# Side-chain swaps in a minibinder against a VapC toxin

A leucine at the very end of a helix, where the chain turns into a glycine- and aspartate-containing loop, marks this site on a type II toxin-antitoxin system VapC family toxin from Pseudomonadota. The site also takes in an acidic helix and a second helix end.

Target sequence: MILVDTSIWIDHLHTGDPVMDRLLREDTVVLHPFVLGEIALGNLKDRKRVLAELDTIPAAGMVANEDVLELIHQQELAGSGIGLIDAHLIASTLLVGDDLLWTRDRRLAAVAHRLGIDATSD

Starting 92-residue minibinder: SKNYKENVEKLKEYKRFLKDLKKRFKKAVKEGKLNRKSLRAFNKELLLGYLEMVRALKALGKYDKEVEKLIEESDKLNKEIMELMAEFAAQN

The binder met the target through its second and third helices. All structures and binding outcomes here were computed, not measured. At each step, a script made swaps in the template, meaning the best binder so far, and the variant was compared with that template.

## 1. Leu39Thr and Asn43Val

In binder helix 2, Leu39 lay against target Leu115 and Gly116, and Asn43 against target Leu115. The paired swaps were predicted to weaken binding greatly and were dropped. Val43 touched target Leu94 and Leu115, but Thr39 only grazed target Arg114. Poorer packing at 39 or the missing amide at 43 could have been responsible.

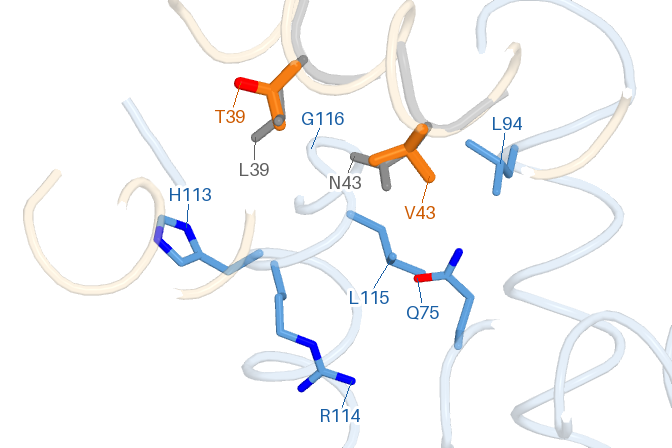
Leu39Thr and Asn43Val near target Leu94, Arg114, Leu115 and Gly116, with old side chains gray, new ones orange and target residues blue. Here and below, any dashes link polar atoms that lie close in one sampled model; the discussion ignores those that don't recur across predictions.

## 2. Arg36Tyr, Asn43Tyr and Asn78His

Binder Arg36 formed a salt bridge with target Asp122, Asn43 touched target Leu115, and Asn78, in helix 3, brushed target Gln74. This variant ranked far lower and was set aside. It could not be placed reliably on the target, leaving the cause unresolved.

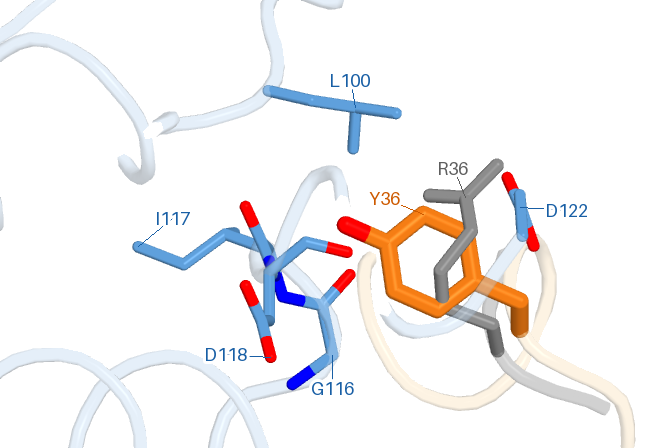
Arg36Tyr, overlaid on the template's pose, near target Leu100, Gly116 and Asp122.

## 3. Lys44Gln and Arg55Tyr

In helix 2, Lys44 rested on target Leu94 and Leu95 and hydrogen-bonded to the latter's backbone, while Arg55 had no steady partner. Predicted binding was sharply reduced, so the template stood. Gln44 bonded to the target Leu94 backbone and Tyr55 to target Asp67, but binder Arg40 lost its bonds to the backbone of target Asp98 and Asp99. The grip on that loop may have loosened.

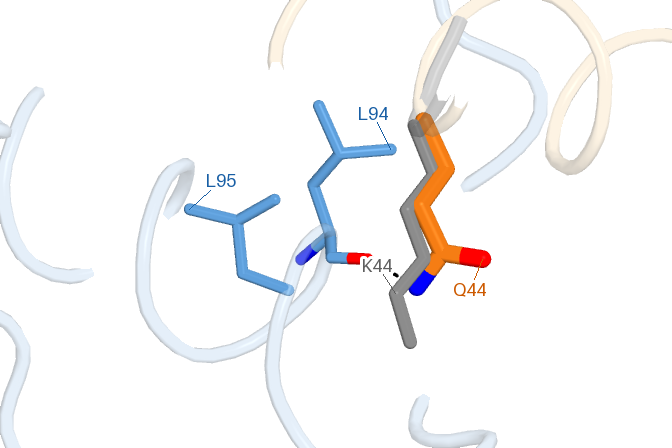
Lys44Gln beside target Leu94 and Leu95.

## 4. Leu39Arg and Val54Thr

Binder Leu39 covered target Leu115 and Gly116, and Val54, farther along helix 2, met target Glu70. Predicted binding was essentially unchanged, and neither swap was kept. Thr54 preserved its contact, while Arg39 hydrogen-bonded to the backbone of target His113, perhaps offsetting the lost packing.

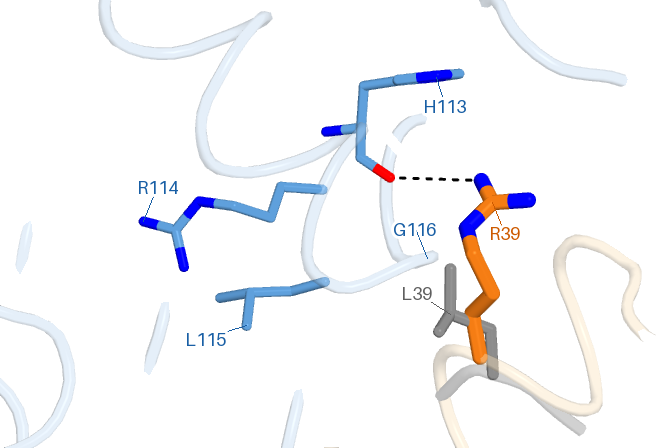
Leu39Arg beside target His113 through Gly116.

## 5. Arg36Phe

Besides pairing with target Asp122, Arg36 in helix 2 touched target Leu100 and bonded to the backbone of target Gly116. The variant ranked about level and was not adopted. Phe36 lay against target His113, Gly116 and Ser121, suggesting that ring packing could replace the polar contacts.

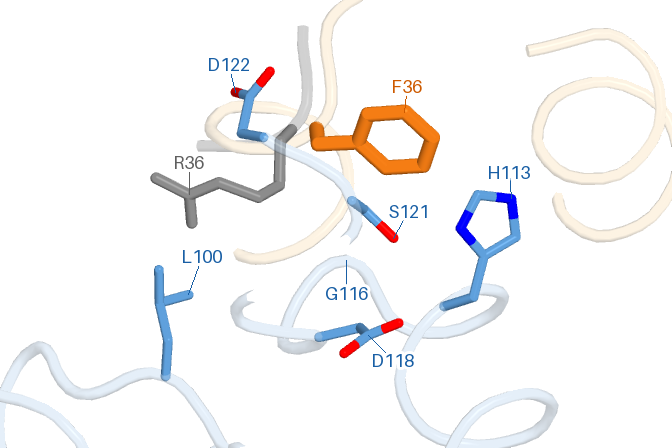
Arg36Phe among target His113, Gly116, Ser121 and Asp122.

## 6. Leu39Met and Leu48Glu

These helix 2 leucines touched target Leu115 and Gly116 (from 39) and target Leu95 (from 48). The swaps were expected neither to help nor to hurt, and the template remained. Both new side chains made only glancing contact, so neither leucine's close packing appeared essential.

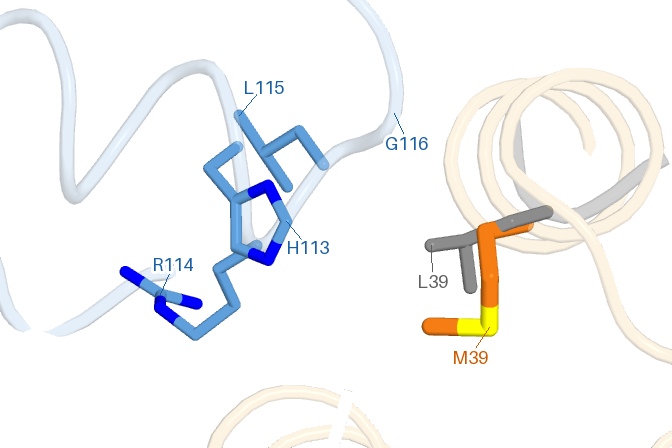
Leu39Met near target Arg114, Leu115 and Gly116.

## 7. Leu39Ala

This swap cut the binder leucine over target Leu115 and Gly116 down to a methyl group. The variant was predicted to bind worse and was discarded. Ala39 scarcely reached target Leu115. Since variants with arginine or methionine had held level and the one with threonine had not, side-chain length may have mattered here.

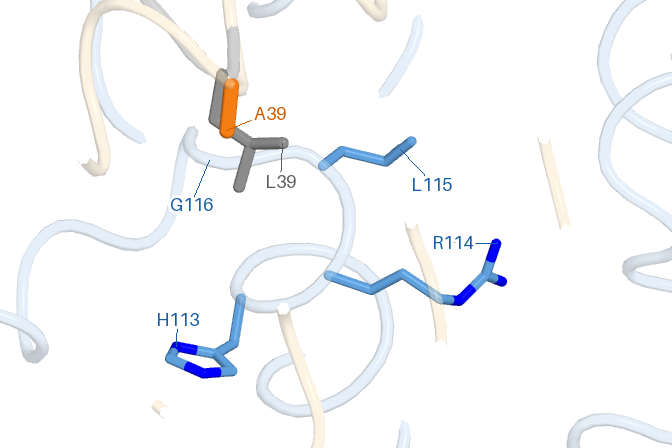
Leu39Ala near target Leu115 and Gly116.

## 8. Tyr50Leu

Tyr50, in helix 2, lay across target Glu70 and Gln74. Replacing it was predicted to weaken binding severely, so tyrosine stayed. Leu50 touched the same residues, but binder Met82 lost contact with target Gln74. The broad ring probably filled this space in a way that leucine could not.

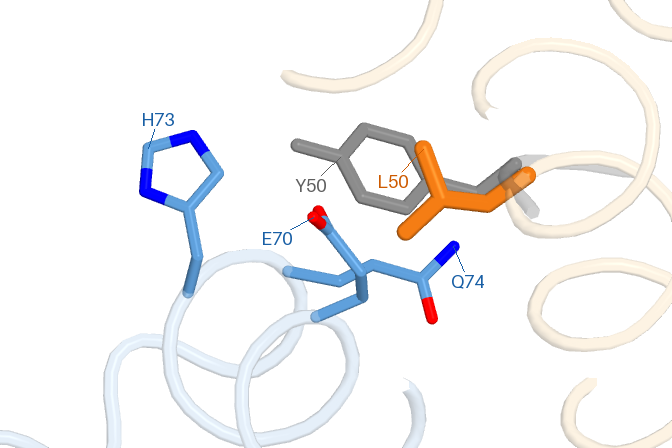
Tyr50Leu against target Glu70, His73 and Gln74.

## 9. Asn43Tyr, Leu46Ile and Met82Phe

Binder Asn43 touched target Leu115, the Leu46 backbone bonded to target Gln74, and Met82, in helix 3, met target Gln74 and Gln75. The combination ranked far lower and was dropped. No dependable binding arrangement emerged. Crowding by the added rings was one possible cause.

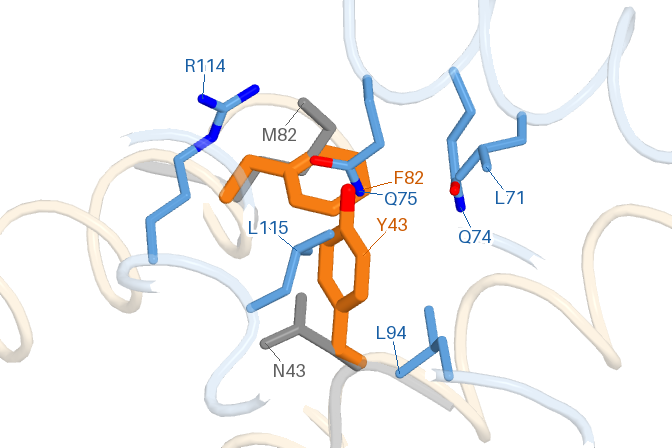
Asn43Tyr and Met82Phe, overlaid on the template's pose, near target Gln74, Gln75 and Leu115.

## 10. Arg40Lys

From helix 2, Arg40 hydrogen-bonded to the backbone of target Thr93, Gly97, Asp98 and Asp99. Predicted binding was improved, and the variant became the template. Lys40 bonded to the backbone of target Thr93, Val96, Gly97 and Asp99 and lay against target Leu94, Gly116 and Ile117. Carbonyl oxygens at a helix end attract positive groups, and lysine's compact tip may have fitted among them better than arginine's flat one.

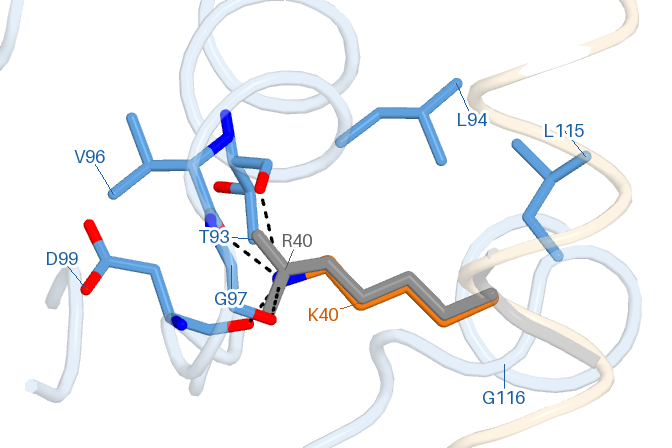
Arg40Lys among target Thr93, Val96, Gly97 and Asp99.

## 11. Val54Arg and Lys58Arg

Late in helix 2, Val54 touched target Glu70 and Lys58 paired with target Glu66. The swaps were predicted to strengthen binding, and both were carried forward. Each arginine formed a salt bridge with target Glu70, and Arg58 also held target Glu66. Better charge matching with the acidic helix was the likely reason, although neither swap was tested alone.

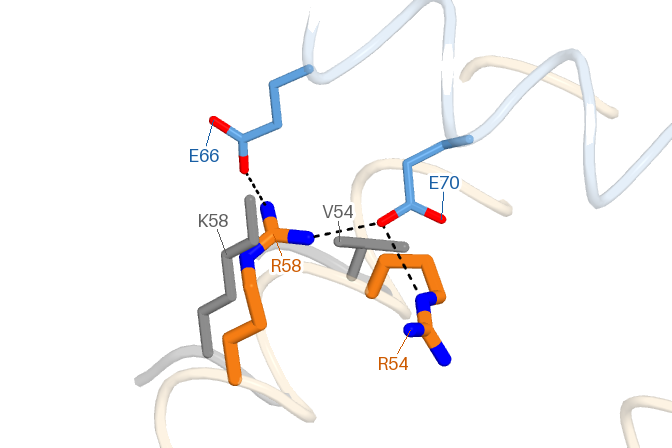
Val54Arg and Lys58Arg facing target Glu66 and Glu70.

## 12. Leu47Met and Leu51Lys

Midway along helix 2, Leu47 sat among target Leu71, Leu94 and Leu95, and Leu51 met target Asp67 and Glu70. The pair was expected to hurt binding and was not kept. Met47 retained its partners and Lys51 formed a salt bridge with target Asp67, but binder Lys44 and Leu48 lost packing against target Leu94 and Leu95, respectively. The leucine patch may have been less well covered.

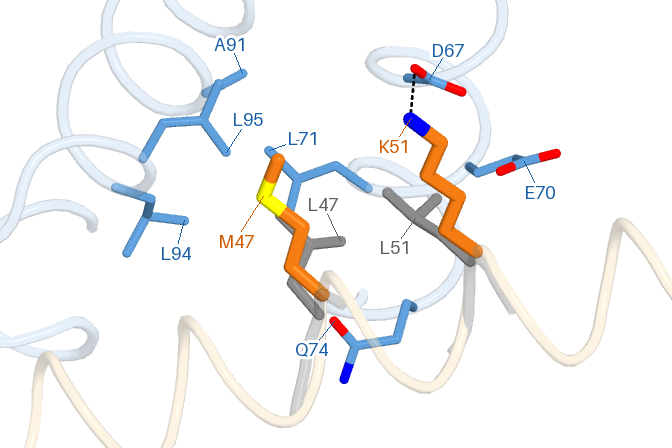
Leu47Met and Leu51Lys near target Asp67, Leu71, Leu94 and Leu95.

## 13. Arg36Glu, Leu47Ile and Leu51Ser

Binder Arg36 paired with target Asp122, Leu47 occupied the target's leucine patch, and Leu51 touched target Asp67 and Glu70. The variant was predicted to bind much worse, and the template stood. Its placement was uncertain, though repulsion between Glu36 and target Asp122 could have contributed.

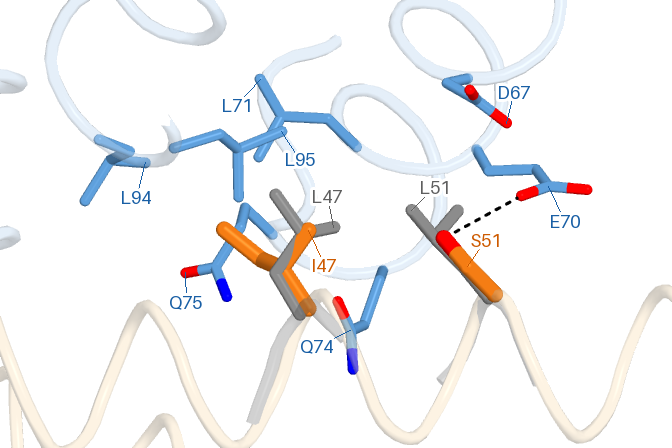
Leu47Ile and Leu51Ser near target Asp67, Glu70, Leu71 and Leu95.

## 14. Lys40Arg, Lys44Val and Leu46Met

Binder Lys40 held the target loop's backbone, Lys44 touched target Leu94 and Leu95, and the Leu46 backbone bonded to target Gln74. Predicted binding was reduced, and the swaps were dropped. Arg40 gained a salt bridge with target Asp98, but Val44 no longer engaged target Leu95, and Met46 only skimmed target Gln74. Reversing step 10 and losing Lys44 may both have counted.

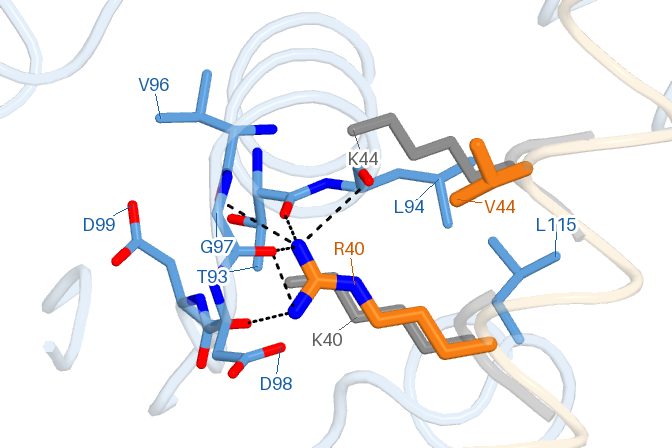
Lys40Arg and Lys44Val near target Thr93, Leu94, Gly97 and Asp98.

## 15. Asn43Asp, Tyr50Arg and Ala89Leu

In this template, Asn43 bonded to the backbone of target Leu115, Tyr50 spanned target Glu70 and Gln74, and Ala89, in helix 3, nestled against target His113 and Arg114. The variant ranked far lower and was discarded. No reliable complex was obtained. Step 8 made the loss of Tyr50 a plausible contributor.

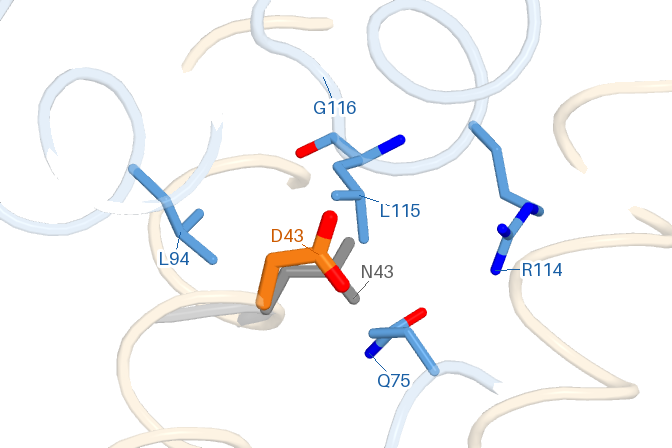
Asn43Asp, overlaid on the template's pose, near target Gln75, Leu94 and Leu115.

## 16. Lys40Arg and Asn43Glu

Binder Lys40 reached the backbone around target Gly97, while Asn43, a helical turn away, engaged target Leu115. Together the swaps were expected to hurt binding greatly, and neither was retained. The binder's position was too doubtful to assign contacts. An acid at 43 may have been poorly suited to nearby backbone oxygens, compounding the return to arginine.

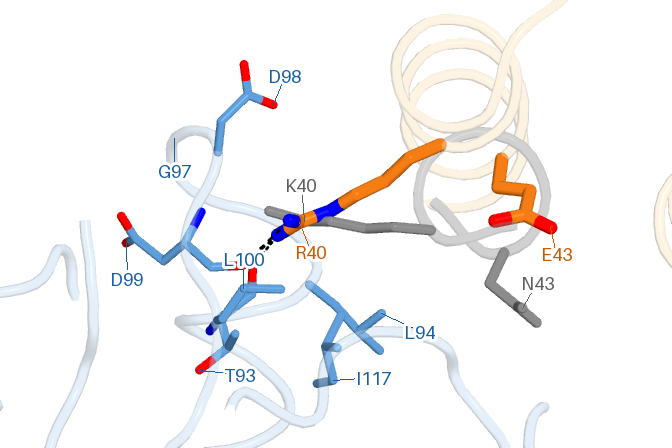
Lys40Arg and Asn43Glu near target Thr93, Leu94, Asp98 and Asp99.

## 17. Arg55Lys

Arg55, in helix 2, made only slight contact with target Asp67. Predicted binding was about the same, so the template was left alone. Lys55 found no lasting partner, consistent with a position at the interface's edge.

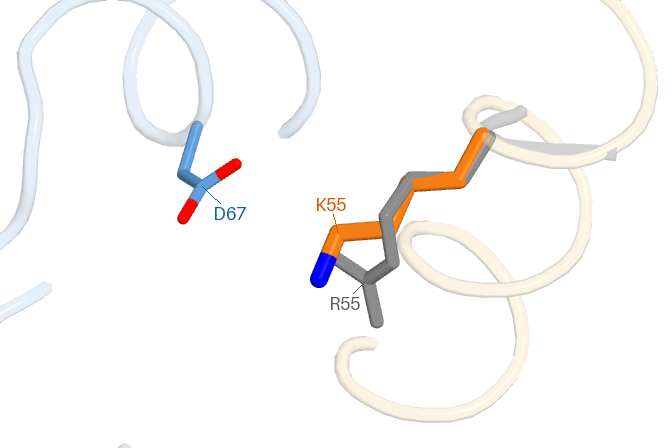
Arg55Lys near target Asp67.

## 18. Leu47Phe, Met82Val and Ala90Glu

Binder Leu47 touched target Leu71, Leu94 and Leu95. In helix 3, Met82 met target Gln74 and Gln75, while Ala90 had no steady contact. This variant was predicted to bind better and became the template. Phe47 kept the leucine contacts and reached target Asp67, Val82 touched target Gln75, and Glu90 remained unpartnered. Binder Asn43 traded its bond to the target Leu115 backbone for one to target Gln75. Fuller coverage of the leucine patch was a plausible reason, but no swap was isolated.

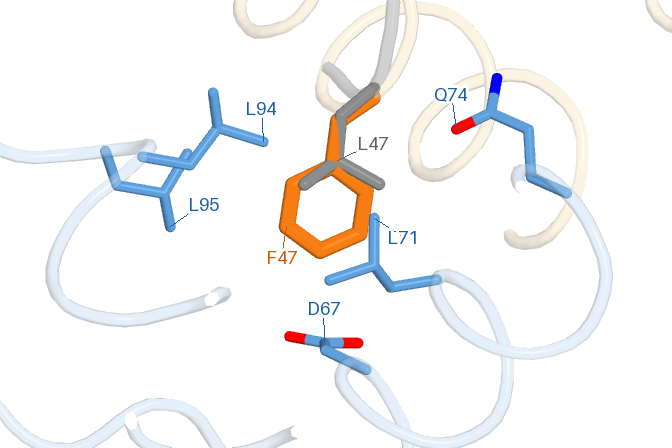
Leu47Phe among target Asp67, Leu71, Leu94 and Leu95.

## 19. Leu51Lys

Binder Leu51 rested on target Asp67 and Glu70. The variant ranked about equal to the template and was not adopted. Lys51 formed a salt bridge with target Asp67, while binder Lys37 lost one with target Asp98 and Lys40 lost its bond to the target Val96 backbone. Gains and losses may have cancelled.

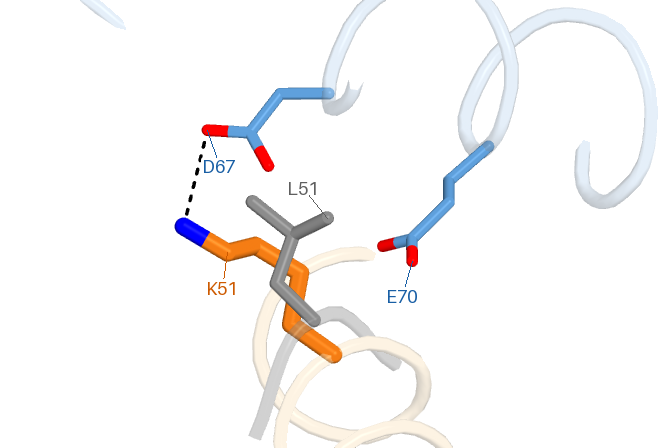
Leu51Lys beside target Asp67 and Glu70.

## The final design and what the target favored

The best design came from step 18 and ranked far higher than the start. It carried Arg40Lys, Leu47Phe, Val54Arg, Lys58Arg, Met82Val and Ala90Glu, and its interface was predicted with confidence.

Final sequence: SKNYKENVEKLKEYKRFLKDLKKRFKKAVKEGKLNRKSLKAFNKELFLGYLEMRRALRALGKYDKEVEKLIEESDKLNKEIVELMAEFAEQN

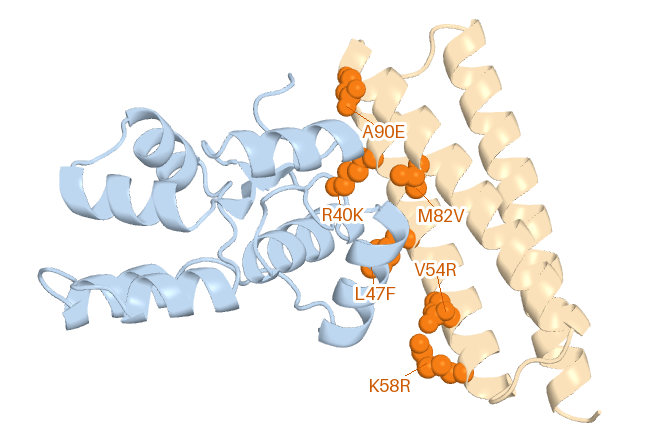
The final complex, with the target pale blue, the binder pale orange and side chains that differ from the start as orange spheres.

The predictions favored an interface carried by binder helix 2: lysine at 40 for the target loop's backbone, lysine at 44 and a large hydrophobic residue at 47 for the leucine patch, and tyrosine at 50 across target Glu70 and Gln74. Arginines at 54 and 58, tested together, suited the acidic helix. Helix 3 added support against target Gln74, Gln75, His113 and Arg114.

Binder position 36 tolerated phenylalanine, 39 other long side chains, and 51 and 55 lysine. The predictions argued against a short side chain at 39 or leucine at 50. They also favored keeping Asn43 and Lys44, since every variant replacing either ranked lower, although always with other swaps present.